Nanobody variants against a type II secretion system protein E domain

The site on this bacterial type II secretion system protein E domain-containing protein, from Pseudomonadota, poses a mixed chemical problem. Its strands present nonpolar side chains alongside backbone groups that need hydrogen-bond partners, while nearby helices and loops carry both positive and negative charges. A nanobody has to cover this surface without stranding polar groups away from water. All structures and effects on binding described here are inferred by computation, not observed in experiments.

Target sequence: MTGHQVFSTLHTNSALGAFPRLLDIGVLPDIMAGNIIGVIAQRLVRMLCVHCKEAYAPTPEERQVLGAAGAKTSYIYSAVGCARCGNKGYKGRCAVMELLVMDSDLDELVARRATARELRAAAFANDFRPLAEEGIARVLDGTTNLAEVARAIDLTGRVS

Starting nanobody: EVQLVESGGGLVQAGGSLRLFCAASGFTFSDHFMAWLRQAPGKRREWVAIITDGGRPYYAKSVKDRFTISRDNAKNTVSLQMNSLKPEDTAIYFCAKISIEGGRMSASWGQGTQVTVSS

Structure prediction before any mutation:
């Protein structure tokens, strides 16, 4: 299988972390004209093999990382390995993405060079979902497992 | 050479449904995120829905659970199913090809299709 380059931004740790670059490199005219609709940060995780992944009840430690959904979750999935996946337990990869989409409030904050704290507050008021939350969603829906998400995404804030 | 042709707009009563279609050409469709944007009278163009090259959808808060974006890579089409329409959904709807560079998402869009939701 030949690889496809679908994203050019794997070096970015978060969409909010990209705002200083937006301000520094003079993209404001494109934002004001509506040409920049948002900022994306992404990480690739391996997908569990759909043929051999196995459901199991999360451990107490895993439930803590899963957060509020972890208290309610009956099952997440483990990698196993079979002939269809070359005994790796995984087949294919998917992107876990953090999308910060521009709206009129964010456009104005960027235009007046608001602080990172102000931009973060405006993003969360607009239902922004960080990479960790998107990664956990992919664990809960059985697309991948916690090991893959922890490898690619900083989950340290969810250990409490 | 990039062409995005929207269709399916029209006048509909509040609570009704419409399905928008977009025919795309002039680029490798399966390698791109696609989106629907909209622009209401007197407002800036805003994001409505995004669909990744792998088919994962994302929705603006105002349309979540009412709208469904989908794509058909064999036909190079994007669709937007709009249910439970409200007067505030009245806008020109644009199909967009999403370009990503250095963490920035930008859009190239078509001529748009008018959706008018009457009370």
């Amino acid at each position: 299988m030949t690889g496809h380059q679908v994203f050019s931004t794997l070096h970015t740790n978060s969409a909010l972390g990209a705002f200083p670059r937006l301000l520094d490199i003079g993209v404001l005219p494109d934002i004001m004209a509506g040409n920049i609709i948002g900022v994306i940060a992404q990480r690739l995780v391996r997908m569990l093999c759909v043929h051999c992944k196995e459901a199991y009840a999360p451990t107490p430690e895993e439930r803590q990382v899963l957060g509020a959904a972890g208290a309610k979750t009956s099952y997440i999935y483990s990698a196993v390995g079979c002939a269809r996946c070359g005994n790796k337990g995984y087949k294919g990869r998917c992107a876990v993405m953090e999308l910060l989409v521009m709206d009129s409030d964010l456009d104005e904050l960027v235009a007046r060079r608001a602080t990172a704290r102000e931009l973060r507050a405006a993003a969360f008021a607009n239902d922004f979902r960080p990479l960790a939350e998107e990664g956990i969603a992919r664990v809960l829906d059985g697309t991948t497992n916690l090991a893959e998400v922890a490898r690619a995404i900083d989950l340290t804030g969810r250990v409490s | 050479e990039v062409q995005l042709v929207e269709s399916g707009g029209g006048l509909v009563q509040a609570g009704g449904s419409l399905r928008l279609f977009c025919a795309a050409s002039g680029f490798t469709f399966s390698d791109h995120f696609m989106a629907w944007l909209r622009q209401a009278p007197g407002k800036r163009r805003e994001w409505v829905a995004i669909i990744t090259d792998g088919g994962r959808p994302y929705y603006a808060k105002s349309v979540k659970d009412r709208f469904t974006i989908s794509r058909d890579n064999a036909k190079n089409t994007v669709s937007l199913q709009m249910n439970s329409l409200k007067p505030e959904d009245t806008a020109i709807y644009f199909c967009a090809k999403i370009s990503i560079e250095g963490g920035r998402m930008s859009a190239s869009w078509g001529q748009g299709t008018q959706v008018t939701v009457s009370s």

Residues are numbered sequentially along each chain, not by an antibody scheme. All substitutions are in the binder, and each design is built on and compared with the baseline, the best design so far.

Design 1. G to M at position 103, in CDR3, leaves predicted binding about the same. Methionine keeps the backbone hydrogen bond to target I40 and adds packing against target V39, I40 and A41. The pose shifts, however, and binder Y58 loses contact with target M97, so gains and losses may cancel. The starting nanobody remains the baseline.

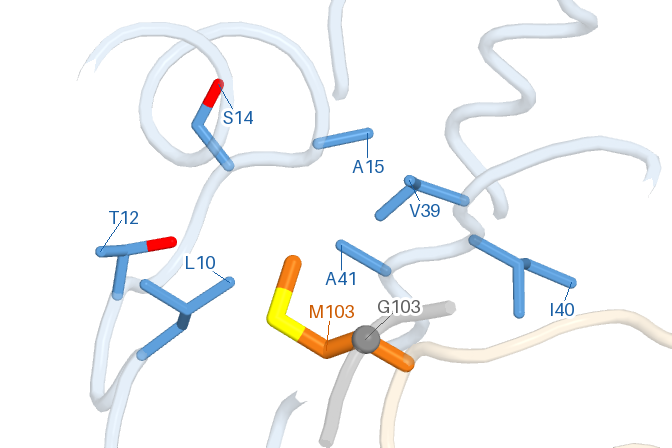
G to M at position 103 near target V39, I40 and A41, with the old side chain gray, the new one orange and target residues blue. Throughout, dashed lines are the polar contacts of just the one model drawn; only those that persist from model to model count as bonds in the text.

Design 2. Y to F at position 58, in CDR2, with R to I at position 104, in CDR3, is favored by the calculation. In a shifted pose, F58 keeps target L99 but loses M97, residue 104 trades target L22 for R21 and I36, and binder I50 reaches target V101. An uncharged side chain plausibly sits more easily beside target R21, though neither substitution is isolated. Both enter the baseline.

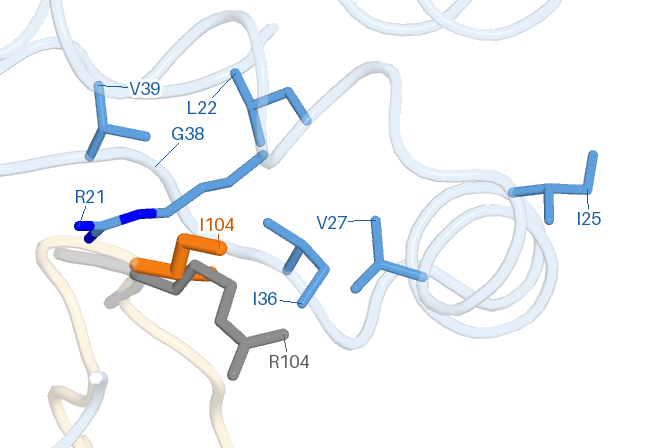
R to I at position 104, with target R21, L22 and I36.

Design 3. With E to R at position 101 and A to K at position 107, both in CDR3, computed binding goes down. Residue 101, previously without a steady partner, now touches target F7. K107 still lies against target I37, but a hydrogen bond to the backbone of target G34 replaces alanine's backbone pairing with target N35. That may be a poor exchange. The baseline stands.

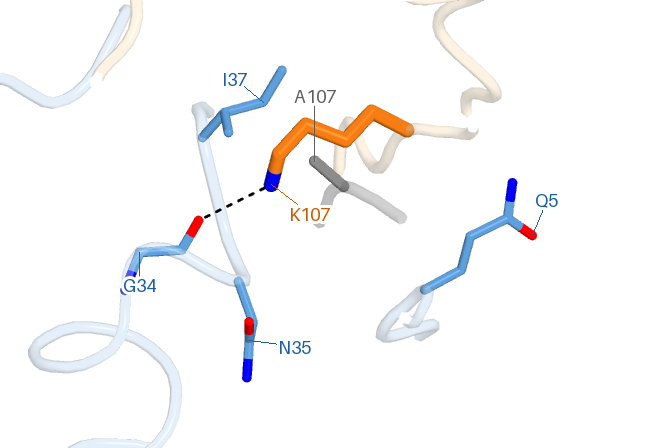
A to K at position 107, with target G34, N35 and I37.

Design 4. I to R at position 104 with M to F at position 105, in CDR3, is predicted to bind far worse, and no reliable pose emerges. In the baseline, M105 hydrogen-bonds through its backbone to target I37 and G38 and nestles against them, I40 and L99. Since the starting nanobody accommodates R104, the rigid ring at 105 is the likelier cause. Neither substitution is kept.

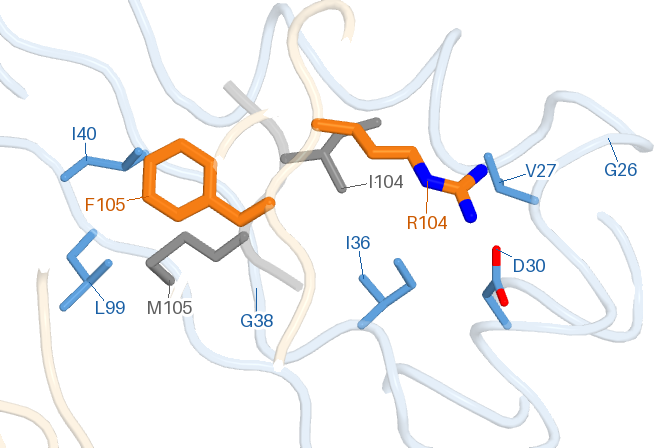
M to F at position 105 and I to R at position 104, overlaid on the baseline pose near target I36, G38, I40 and L99.

Design 5. G to V at position 103 and M to G at position 105 are together strongly disfavored by the calculation, which cannot place the binder with confidence. Glycine removes the side chain that covered target I40 and L99, while branched valine might disturb the backbone bond from 103 to target I40. The effects cannot be separated, and both substitutions are dropped.

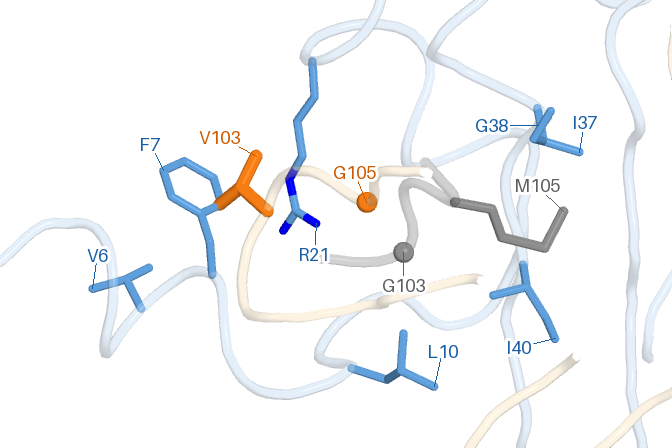
M to G at position 105 and G to V at position 103, overlaid on the baseline pose near target I37, G38 and I40.

Design 6. M to Y at position 105, alone, is expected to reduce affinity greatly. The binder adopts a different pose, with tyrosine against target F7 and the backbone bonds to target I37 and G38 gone. The space that holds flexible methionine apparently cannot take a broad aromatic ring. M105 stays.

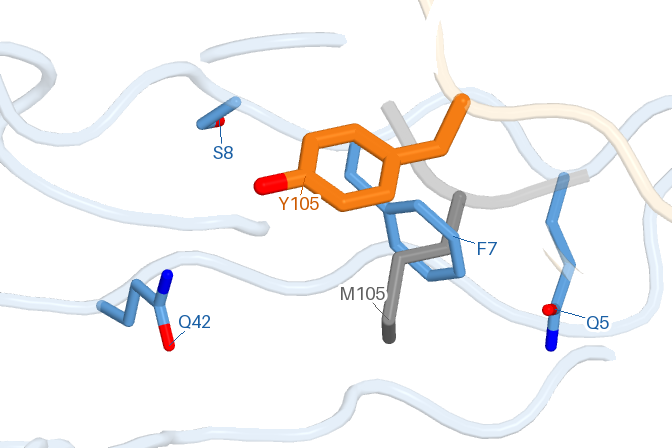
M to Y at position 105 near target Q5, F7 and S8, with the old binder laid onto the new pose.

Design 7. With F to V at position 33 in CDR1, F to L at position 58 and I to R at position 100 in CDR3, computed binding falls sharply. No dependable pose remains. In the baseline these residues cover target I40, M97 and L99, so smaller side chains and a new charge may spoil that nonpolar cover. None is carried forward.

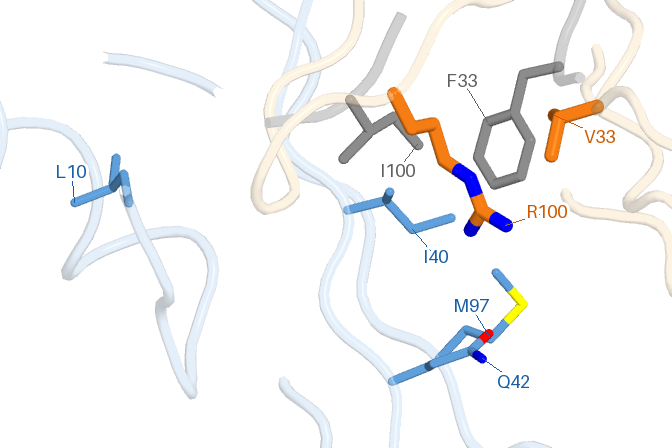
I to R at position 100 and F to V at position 33, with target I40, Q42 and M97.

Design 8. R to H at position 56, in CDR2, with A to M at position 107 is computed to be highly unfavorable. Histidine gives up arginine's salt bridge to target E134 and finds no lasting partner. In the shifted pose, M107 touches target I37 but lacks the backbone bond to target N35. Either loss could matter, and the baseline is unchanged.

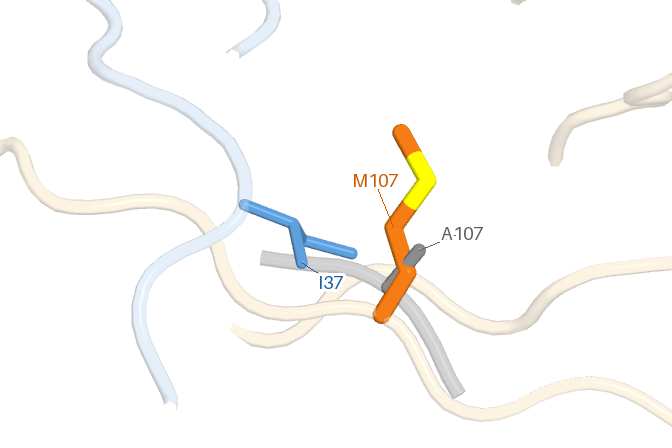
A to M at position 107 beside target I37, with the old binder laid onto the new pose.

Design 9. M to L at position 105 is computed to be roughly neutral. Leucine preserves methionine's backbone bonds and packing and also reaches target V39, while binder I100 loses target I40. An aliphatic side chain of similar size thus seems to fit where tyrosine does not. The baseline keeps methionine.

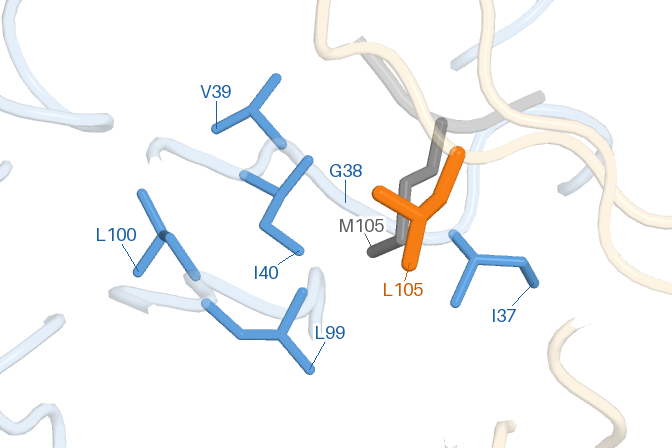
M to L at position 105, with target I37, G38, V39, I40 and L99.

Design 10. E to L at position 101, M to Q at position 105 and S to V at position 106 give a design predicted to bind much worse, with no trustworthy pose. In the baseline, E101 has no regular contact and S106 only grazes target N35, I36 and I37. Suspicion therefore falls on glutamine, whose polar amide would face nonpolar surroundings, though its effect is not isolated. All are discarded.

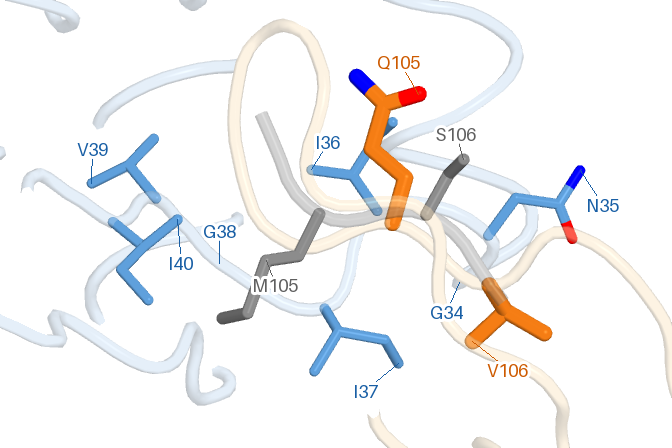
M to Q at position 105 and S to V at position 106, overlaid on the baseline pose near target N35, I37 and I40.

Design 11. F to Y at position 58 with S to E at position 106 makes little difference to computed binding. Tyrosine meets target L99 as phenylalanine does, and glutamate rests against target N35, which serine only brushes. This hints that the hydroxyl at 58 matters little, unless the substitutions offset each other. Neither is adopted.

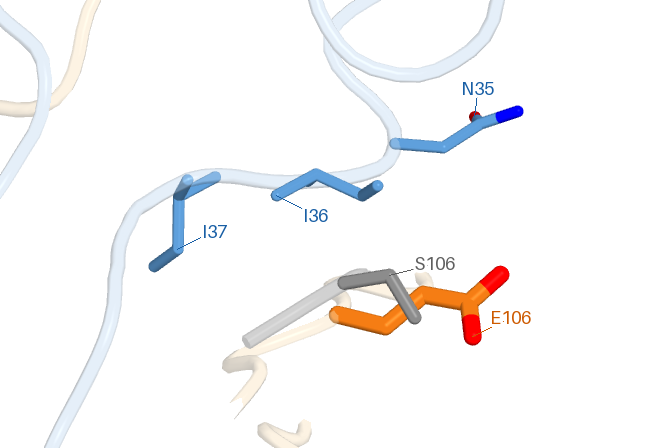
S to E at position 106, with target N35, I36 and I37.

Design 12. G to M at position 103, now on the baseline carrying F58 and I104, is expected to enhance affinity. The backbone bond to target I40 persists, and where glycine has no side chain, methionine reaches target F7, T12, A18, I40 and A41. The same substitution is neutral in design 1, so its value appears to depend on the rest of the binder, perhaps through the pose. M103 joins the baseline.

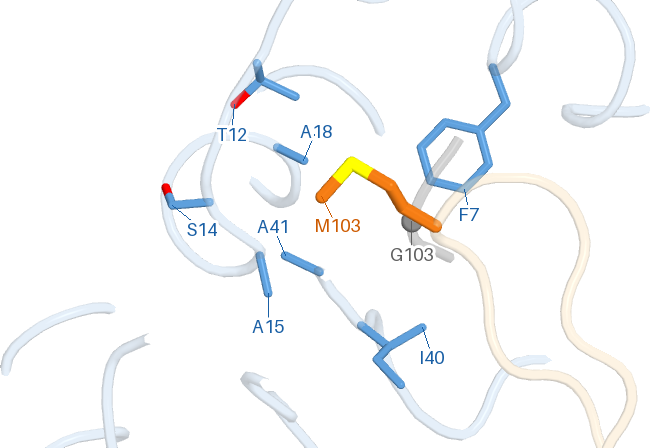
G to M at position 103, with target F7, T12, A18, I40 and A41.

Design 13. M to W at position 105 is heavily disfavored by the calculation, and the binder has no well-defined placement. Methionine here fits against target G38, V39, I40 and L99. The indole is probably too bulky to let the two backbones approach and pair, in keeping with the tyrosine result. The baseline retains M105.

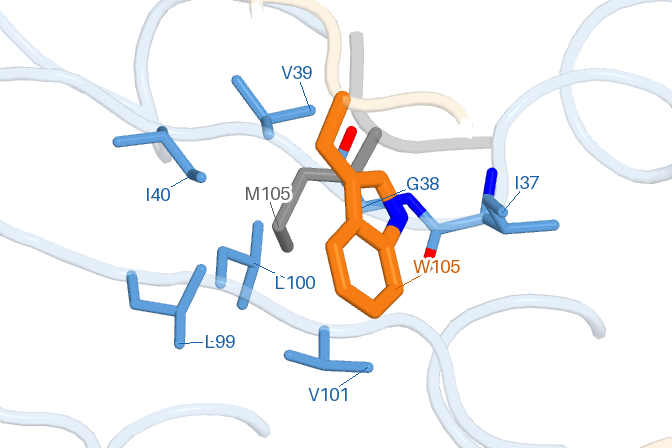
M to W at position 105, with target G38, V39, I40 and L99.

Design 14. After F to N at position 58 and A to R at position 107, computed binding drops steeply and no credible pose is found. Asparagine removes the ring that lies on target L99, and arginine puts a long, charged side chain where the backbone pairs with target N35. Either could be responsible, and neither is kept.

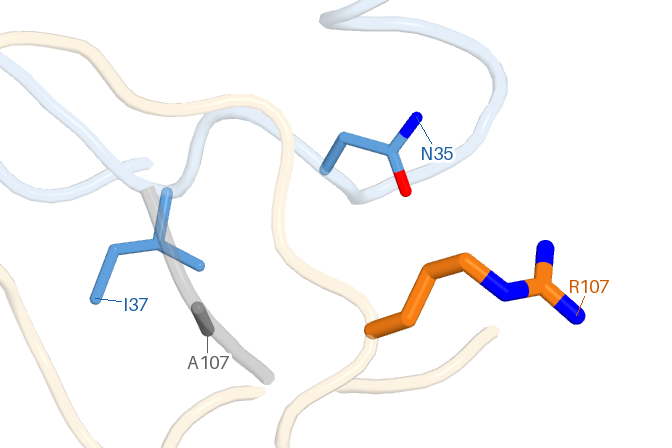
A to R at position 107, overlaid on the baseline pose beside target N35 and I37.

Design 15. I to H at position 50 in CDR2, with I to L at position 98 and E to I at position 101 in CDR3, is predicted to bind far worse. I50 packs against target L99 and V101, whereas the more polar histidine only skims L99. Residue 98 loses target I37, and residue 101 loses target H4. Thinner nonpolar packing is a plausible cause. The baseline holds.

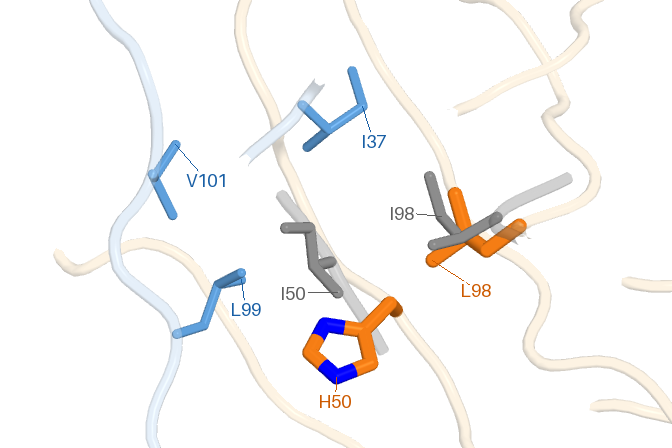
I to H at position 50 and I to L at position 98, with target I37, L99 and V101.

Design 16. F to L at position 33, F to Y at position 58 and A to V at position 107 are together computed to be favorable. L33 keeps target M97 but loses I40, and Y58 stays on target L99. V107 retains the backbone bond to target N35 and adds packing against target N35 and I37. Compact valine may supply the gain, but no design tests it alone. All three enter the baseline.

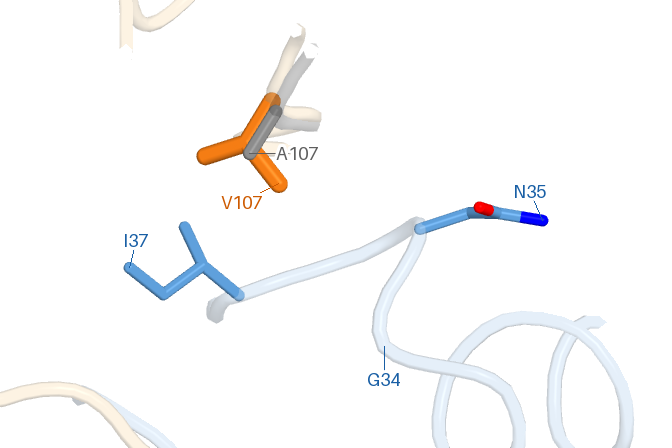
A to V at position 107, with target G34, N35 and I37.

Design 17. Y to Q at position 59, in CDR2, leaves expected affinity essentially unchanged. Both side chains make only glancing contact with target D127, which suggests a peripheral position. The baseline keeps Y59.

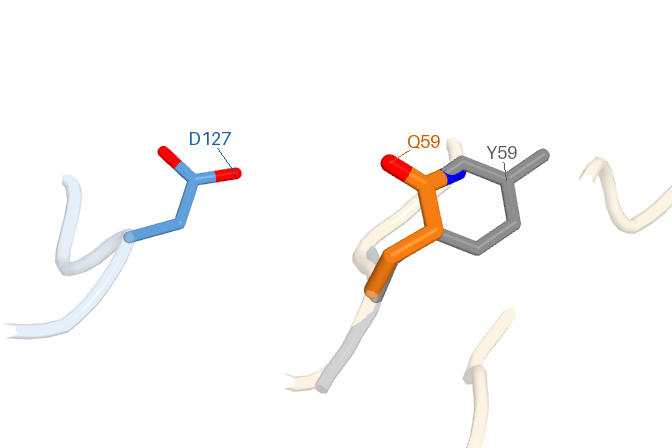
Y to Q at position 59, beside target D127.

The best overall is design 16, which is predicted to bind far better than the start and has a confidently modelled interface.

Final sequence: EVQLVESGGGLVQAGGSLRLFCAASGFTFSDHLMAWLRQAPGKRREWVAIITDGGRPYYAKSVKDRFTISRDNAKNTVSLQMNSLKPEDTAIYFCAKISIEGMIMSVSWGQGTQVTVSS

It differs from the start by F to L at position 33, G to M at position 103, R to I at position 104 and A to V at position 107.

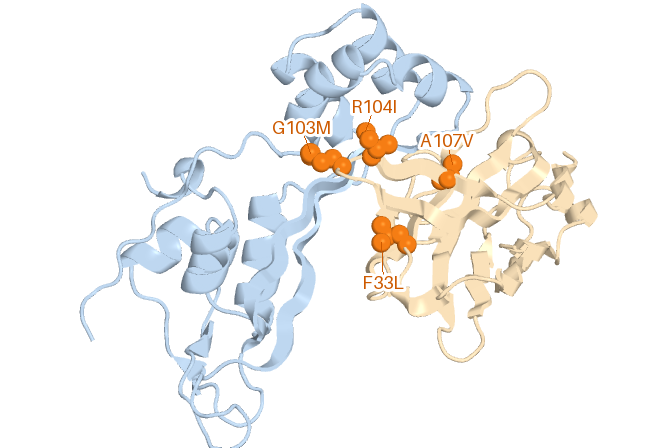
The whole final complex, with the target pale blue, the binder pale orange and side chains that differ from the start as orange spheres.

The predictions favor a CDR3 that pairs its backbone with the target's: binder 103 with target I40, binder 105 with target I37 and G38, and binder 107 with target N35. Position 105 appears especially demanding, accepting methionine or leucine, while every design with an aromatic residue, glycine or glutamine there is predicted to bind far worse. Methionine is favored at 103 in a binder that has isoleucine at 104. At 107, alanine and valine preserve the pairing, whereas lysine, methionine and arginine occur only in disfavored designs, always alongside other substitutions.

Around that loop, the calculation favors nonpolar cover for target I37, I40, M97, L99 and V101. The binder supplies it with leucine or phenylalanine at 33, tryptophan at 47, isoleucine at 50 and 100, and tyrosine or phenylalanine at 58. The final model's salt bridges join binder R56 to target E134 and binder K64 to target D127, though their individual worth is untested. Overall, the predictions favor keeping polar substitutions off the nonpolar patch and avoiding side chains that disrupt the backbone pairing.